# Side-chain swaps in a minibinder against hemerythrin

The target was hemerythrin from *Brevibacillus*.

Target sequence: MHKELSPAFVQLKNEHGPLRQLMEELYEQAVTMGKTGDERSYVQTLRSLEEKVDSFLLMLEKHANREEALFFPMMYTLTGGENGPIAVMEEEHREAKQHLARFKEKMSTVGLSIDKNTAIITADPVAKAYVVLSDHFMKEEMVLFPMANQLLLEEQKEELQRRLTEADRKK

Starting minibinder sequence: MTAEEEVRAFFRRLRESEAGRALVRFFLAGEPSDDPDRVQGNVRFLRSFPPWTYRDEELAARAFARLRGFSAEELYAFAREVV

Co-folded model of the target and the binder:
């Protein structure tokens, strides 16, 4: 019979909920940039987007760092090391953060007004980060968490749960 | 064997293992997209799994070479045939 996910993976999956919710807001704001408004209101929308991106990055980095420090090392060698899926997942964390960093770099040059096309181009990296992370969370939920649940020893899953709980307490 | 036949055979071989079935379910869970970056990322993920996942490494290699020759809707249809 298919075995239910251990509490550690349920927790990691549940952490995706708040991240997805904010990601959807970021995405909608990014892809609708320029559809309404004017050269001054585009700046206001971009500044609002930037504040949400900053909040999102704090949440993302906390979640991703816990995966990279606590979960991924248990799977790394078992699944092929630098040529395996864990390395792909770590690269996707970097790719998403790089897209958001590109957005923040573009924002450093935004003044009191911005034309429609430049505003759209400025917001585009946020949409690109969304695509990376949306697929990333699906890969974890549909493939990697079930795989880890099957491959890891009960002692490893219990240790992962303990460390995730410890990390939550220190938040 | 035609490119289409190779890709279909690849998806059929995937369903013969639990890991392969999970990968097919992942592929079907999203909306079809022809965005090249998205296709590249998903192919990279599929190719990163150990050889036992595919059961036929030569077929997998040929299928991976052909995937970019099909639209997202065509690939989605191939994957749906095996679930």
């Amino acid at each position: 019979m298919h075995k239910e996910l251990s509490p550690a993976f349920v927790q990691l999956k549940n952490e995706h909920g708040p991240l997805r919710q904010l990601m959807e807001e970021l995405y909608e704001q990014a892809v609708t940039m320029g559809k309404t408004g004017d050269e001054r209101s585009y700046v206001q929308t971009l500044r609002s987007l930037e504040e949400k991106v900053d909040s999102f990055l704090l949440m993302l980095e906390k979640h991703a760092n816990r995966e990279e420090a606590l979960f991924f090392p248990m799977m790394y060698t078992l699944t092929g090391g630098e040529n395996g899926p864990i390395a792909v997942m770590e690269e996707e964390h970097r790719e998403a953060k790089q897209h958001l960093a590109r957005f923040k770099e573009k924002m450093s040059t935004v003044g009191l007004s911005i034309d429609k096309n430049t505003a759209i181009i400025t917001a585009d990296p946020v949409a690109k980060a969304y695509v990376v992370l949306s697929d990333h969370f699906m890969k974890e939920e549909m493939v990697l968490f079930p795989m880890a649940n099957q491959l890891l020893l009960e002692e490893q899953k219990e240790e992962l749960q303990r460390r995730l709980t410890e990390a939550d307490r220190k938040k | 064997m035609t490119a289409e036949e190779e890709v279909r055979a690849f998806f059929r071989r995937l369903r013969e293992s639990e890991a392969g079935r999970a990968l097919v379910r992942f592929f079907l869970a999203g909306e079809p997209s022809d965005d090249p970056d998205r296709v590249q990322g998903n192919v990279r993920f599929l190719r990163s799994f150990p050889p036992w996942t595919y059961r036929d490494e030569e077929l997998a290699a040929r299928a991976f070479a052909r995937l970019r020759g099909f639209s997202a809707e065509e690939l989605y249809a191939f994957a749906r045939e095996v679930v």

All structures and binding effects described here were inferred by computation, not measured.

## Phe45Met

The starting design served as the reference, the best design so far. The first mutant swapped binder Phe45, in helix 3, for methionine. The ring had rested against target Pro85, Val88, Met89, Lys139, Val143 and Leu144.

The swap was computed to be strongly unfavorable and was dropped. The model could not place the mutant reliably on the target. Methionine is hydrophobic, but its flexible chain probably covered this broad patch less well than a flat ring.

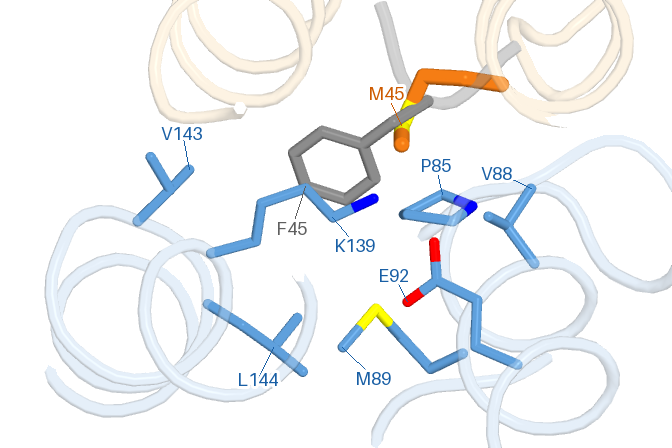
Phe45Met near target Pro85, Met89, Val143 and Leu144, with the old side chain in gray, the new one in orange and target residues in blue. Each close-up shows one of several predicted models, with close polar atoms joined by dashes; only those that persist from model to model count as bonds in the text.

## Phe45Val

This mutant put valine at the same binder position, removing the ring from the largely nonpolar patch around target Met89 and Leu144.

It scored far below the reference, with no dependable binding geometry, and Phe45 stayed. Valine was probably too short to span the patch. Together, the two swaps suggested that the site needed size and shape as well as hydrophobicity.

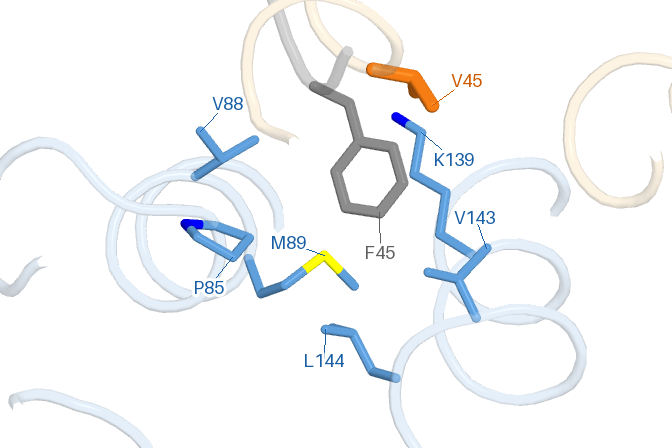
Phe45Val laid onto the reference pose, with target Pro85, Val88, Met89 and Leu144.

## Arg44Trp

Binder Arg44, in helix 3, became tryptophan. The arginine had leaned on target Val88 and formed salt bridges with Glu92 and Glu95.

By the model, the mutant was much less likely to bind, and it was discarded. Its placement was uncertain. Tryptophan offers ample nonpolar surface but no positive charge, so losing the pairing with the glutamates was a likely cause.

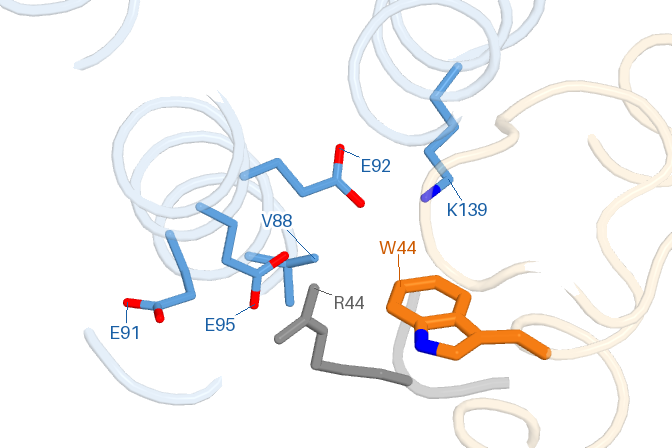
Arg44Trp overlaid on the reference pose, beside target Val88, Glu92 and Glu95.

## Phe49Tyr

This swap added a hydroxyl to binder Phe49, a helix 3 residue lying against target Pro85, Val143 and Met147.

The mutant scored far below the reference and was set aside. No trustworthy complex emerged. A buried hydroxyl gives up its hydrogen bonds to water, and these nonpolar neighbors probably offered nothing in return.

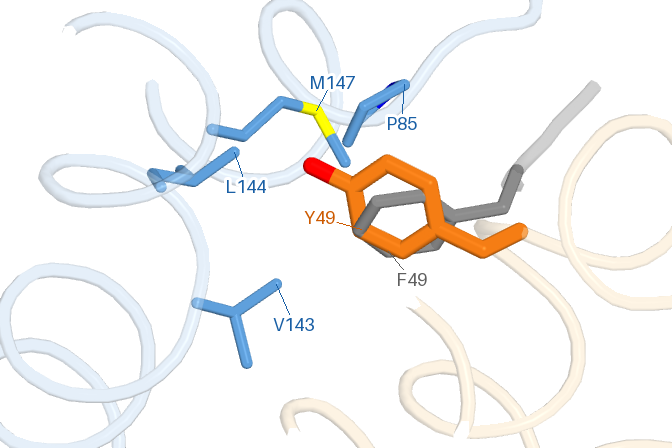
Phe49Tyr laid onto the reference pose, among target Pro85, Val143, Leu144 and Met147.

## Asn42Asp

Aspartate replaced binder Asn42, in helix 3, which had only grazed target Asp135 and Lys139.

The change was computed to be highly unfavorable, so Asn42 remained. The model found no convincing bound arrangement. Because the two side chains are similar in shape, charge was the likely culprit: repulsion from target Asp135 may have outweighed any attraction to Lys139.

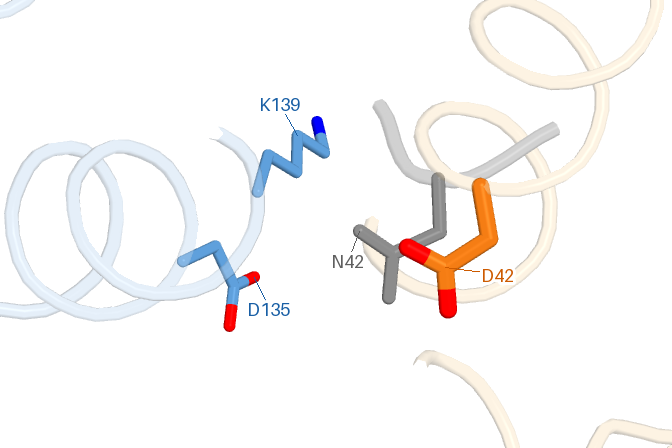
Asn42Asp beside target Asp135 and Lys139.

## Phe26Glu

In helix 2, binder Phe26 was swapped for glutamate. Its ring had lain against target Met138 and Lys139.

The mutant was far less likely to bind, by the model, and was not kept. Its position on the target was unresolved. Although glutamate can pair with lysine, this site probably rewarded nonpolar contact with the methionine and the lysine's hydrocarbon stem.

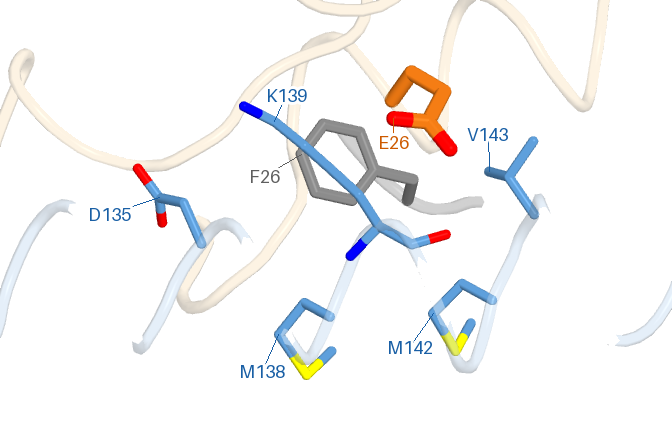
Phe26Glu superimposed on the reference pose, near target Asp135, Met138 and Lys139.

## Phe26Tyr

Tyrosine replaced the same binder phenylalanine, adding a hydroxyl to the ring that touched target Met138 and Lys139.

This mutant scored far above the starting design and became the reference. Tyr26 kept those contacts and also reached target Met142 and Val143. Elsewhere, binder Glu18 gained a hydrogen bond to target Gln150, and binder Asp37 a salt bridge with target Lys128. The longer aromatic side chain may have seated the whole binder better, with its hydroxyl more easily accommodated here than at position 49.

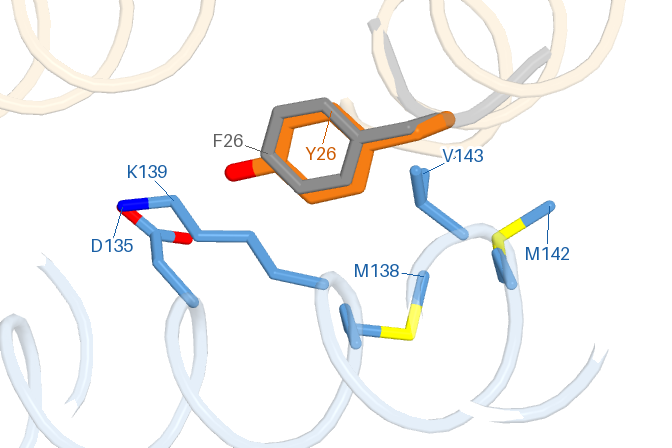
Phe26Tyr with target Met138, Lys139, Met142 and Val143.

## Ala22Ile

With Tyr26 in place, binder Ala22 in helix 2 was enlarged to isoleucine. The alanine had touched target Val143.

The swap was computed to be strongly unfavorable and was abandoned. Ile22 reached target Pro146 and Met147 as well as Val143, and binder Trp52 met target Leu151, but the salt bridge from binder Asp37 to target Lys128 disappeared. The added bulk may have shifted the binder, giving more local contact but a poorer overall fit.

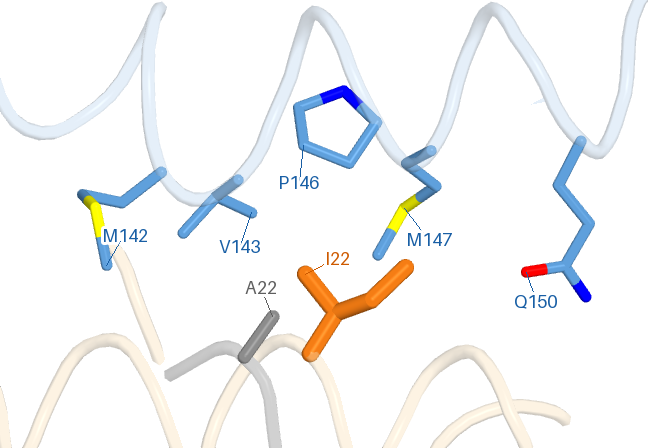
Ala22Ile facing target Val143, Pro146 and Met147.

## Tyr26Met

Methionine took the place of binder Tyr26, which had spanned target Met138, Lys139, Met142 and Val143.

The mutant scored far below the reference, and tyrosine was retained. Met26 held on to Lys139 alone. Binder Ala29 gained contact with target Met138, while binder Asp37 lost its salt bridge. A flexible chain apparently could not reproduce the broad face of the ring.

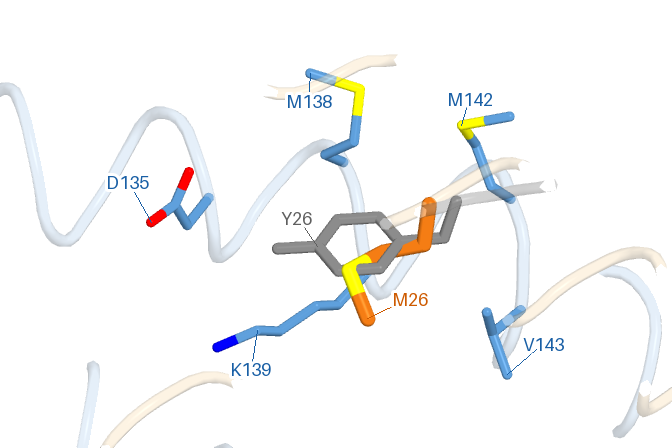
Tyr26Met near target Met138, Lys139, Met142 and Val143.

## Arg38Thr

Binder Arg38, in helix 3, was shortened to threonine. It had rested on target Val131 and formed a salt bridge with Asp135.

The model judged this mutant much less likely to bind and gave it no reliable placement, so Arg38 stayed. Short, neutral threonine presumably lacked both the reach and the charge to engage the aspartate.

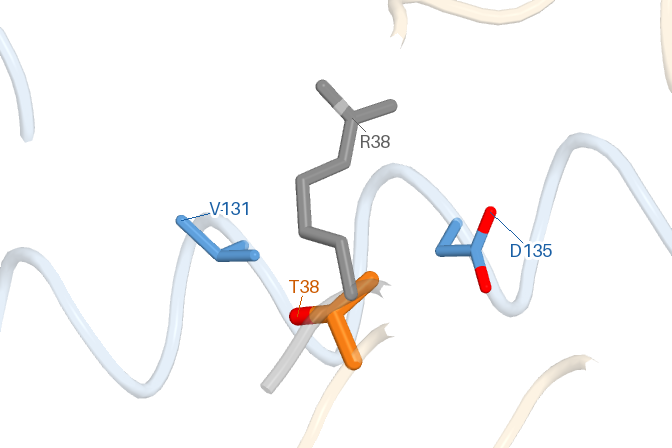
Arg38Thr beside target Val131 and Asp135.

## Tyr26Ile

This mutant exchanged binder Tyr26 for isoleucine, taking the ring away from target Met138, Lys139, Met142 and Val143.

It scored far below the reference and was dropped. Ile26 touched only Met138 and Lys139. Binder Asn42 gained a hydrogen bond to target Lys139, but binder Glu18, Ala22 and Ala29 lost their respective contacts with target Gln150, Val143 and Met142. Like methionine, isoleucine seemed unable to support helix 2 as tyrosine had.

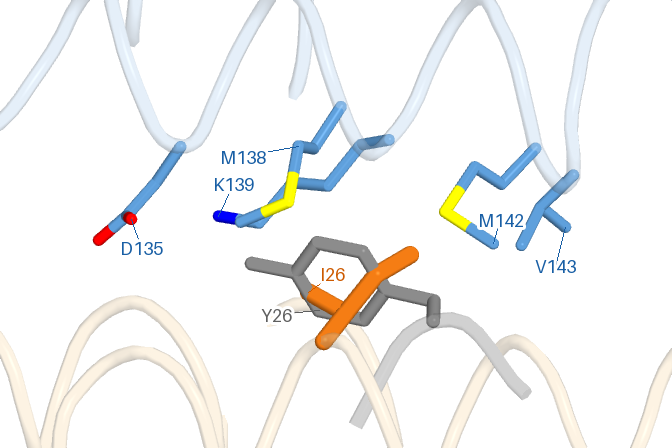
Tyr26Ile with target Met138, Lys139, Met142 and Val143.

## Arg44Pro

Proline replaced binder Arg44, which in this reference touched target Val88 and paired with Glu95.

The swap was computed to be highly unfavorable and was rejected. The complex could not be modeled with confidence. Like tryptophan, proline removed a positive charge that probably mattered, and with no backbone amide hydrogen it may also have distorted helix 3.

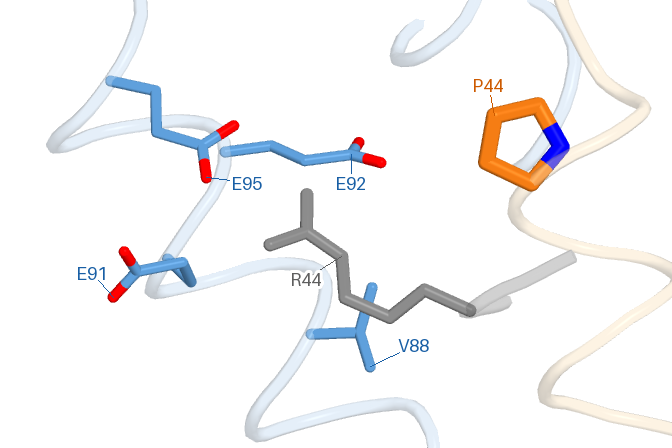
Arg44Pro laid onto the reference pose, near target Val88, Glu92 and Glu95.

## Pro51Ser

Binder Pro51, in helix 3, was swapped for serine. The proline had made no consistent contact with the target.

The mutant scored above the reference and replaced it, carrying Ser51 forward alongside Tyr26. Ser51 only brushed target Thr79 and Gly80. Binder Glu18 gained packing and a hydrogen bond with target His2, and binder Ala19 met target Met147. Meanwhile, binder Ala22 and Leu23 left target Val143, and binder Ala29 left target Met142. The serine's own contacts seemed too slight to explain the gain, but a less constrained backbone may have let the binder settle differently.

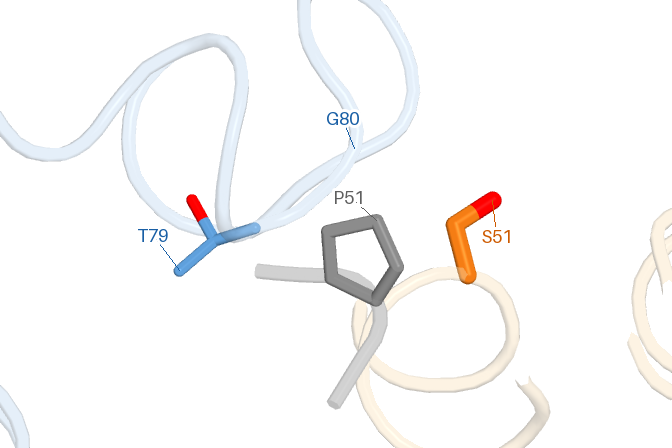
Pro51Ser near target Thr79 and Gly80, with the old binder laid onto the new pose.

## Arg13Ala

In helix 1, binder Arg13 was trimmed to alanine. The arginine had no persistent partner on the target.

By the model, the mutant was far less likely to bind, and Arg13 was kept. Ala13 also lacked a lasting target contact. Binder Leu23 and Ala29 returned to target Val143 and Met142, and binder Arg44 paired with target Glu92. However, binder Glu18, Ala19 and Tyr26 lost their packing against target His2, Met147 and Met142, respectively. These shifts did not clearly explain so large a drop, though Arg13 may have supported the binder's own fold or charge balance.

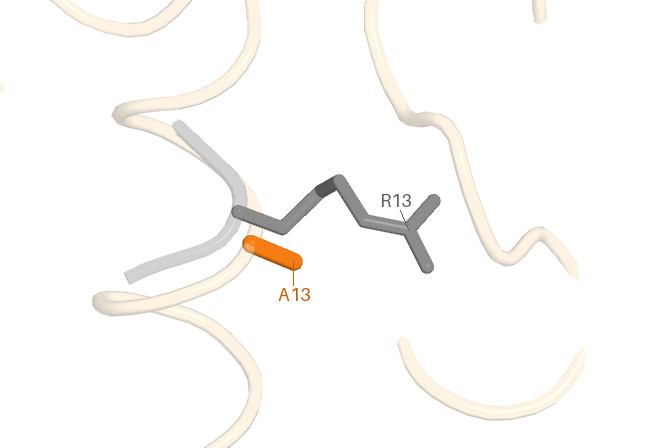
Arg13Ala, with the old binder laid onto the new pose and no target residue near enough to draw.

## Ser48Trp

Tryptophan replaced binder Ser48, a helix 3 residue that sat against target Gly84 and Pro85.

The swap was computed to be strongly unfavorable and was discarded. No well-defined complex was predicted. Glycine allows a close approach to the target's backbone, which probably left no room for a bulky indole ring.

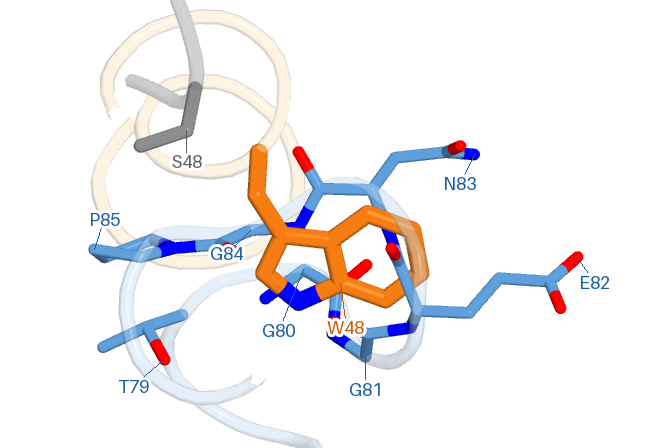
Ser48Trp overlaid on the reference pose, beside target residues Thr79 through Pro85.

## Ala29Gln

Binder Ala29, in helix 2, was lengthened to glutamine. In this reference the alanine had no stable contact with the target.

The mutant scored about level with the reference, which was left unchanged. Gln29 reached target Met142, but the contact may have been too modest to repay the cost of ordering a flexible, polar side chain.

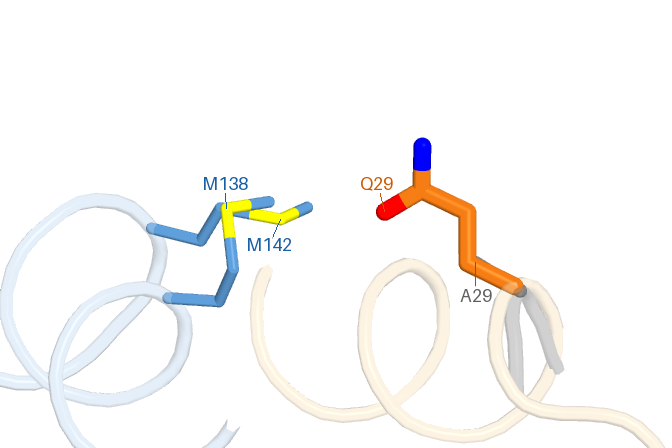
Ala29Gln near target Met138 and Met142.

## The final design: Phe26Tyr and Pro51Ser

The best design carried Phe26Tyr and Pro51Ser. It scored far above the starting design, and its interface was predicted with confidence.

Final sequence: MTAEEEVRAFFRRLRESEAGRALVRYFLAGEPSDDPDRVQGNVRFLRSFPSWTYRDEELAARAFARLRGFSAEELYAFAREVV

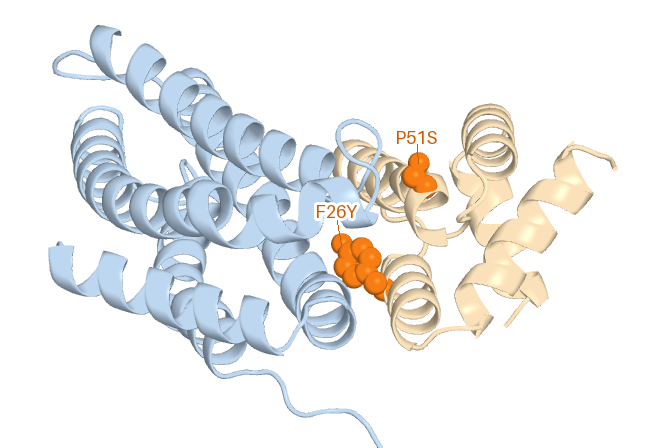
The final complex, with the target in pale blue, the binder in pale orange and the swapped side chains, Tyr26 and Ser51, as orange spheres.

## What the predictions favored

The predictions favored an aromatic core on the binder. Phe45 and Phe49 covered the nonpolar surface around target Pro85, Met89, Val143, Leu144 and Met147, while Tyr26 lay across target Met138, Lys139, Met142 and Val143. The choice of ring depended on the site: tyrosine was preferred at position 26 and phenylalanine at 49.

Around that core, the model favored long, positive side chains at binder positions 38 and 44, facing target Asp135 and Glu95. It preferred neutral asparagine to aspartate at 42, small residues at 22 and 48, and serine to proline at 51. Binder Glu18, Ala19, Asp37, Trp52 and Phe64 also joined the final interface, but no swap tested their importance.

The swaps to avoid, by these predictions, were those that removed a core ring, put a hydroxyl into the nonpolar patch, added bulk at close contacts or removed the salt-bridging arginines. Even binder Arg13, with no steady contact of its own, was best left in place.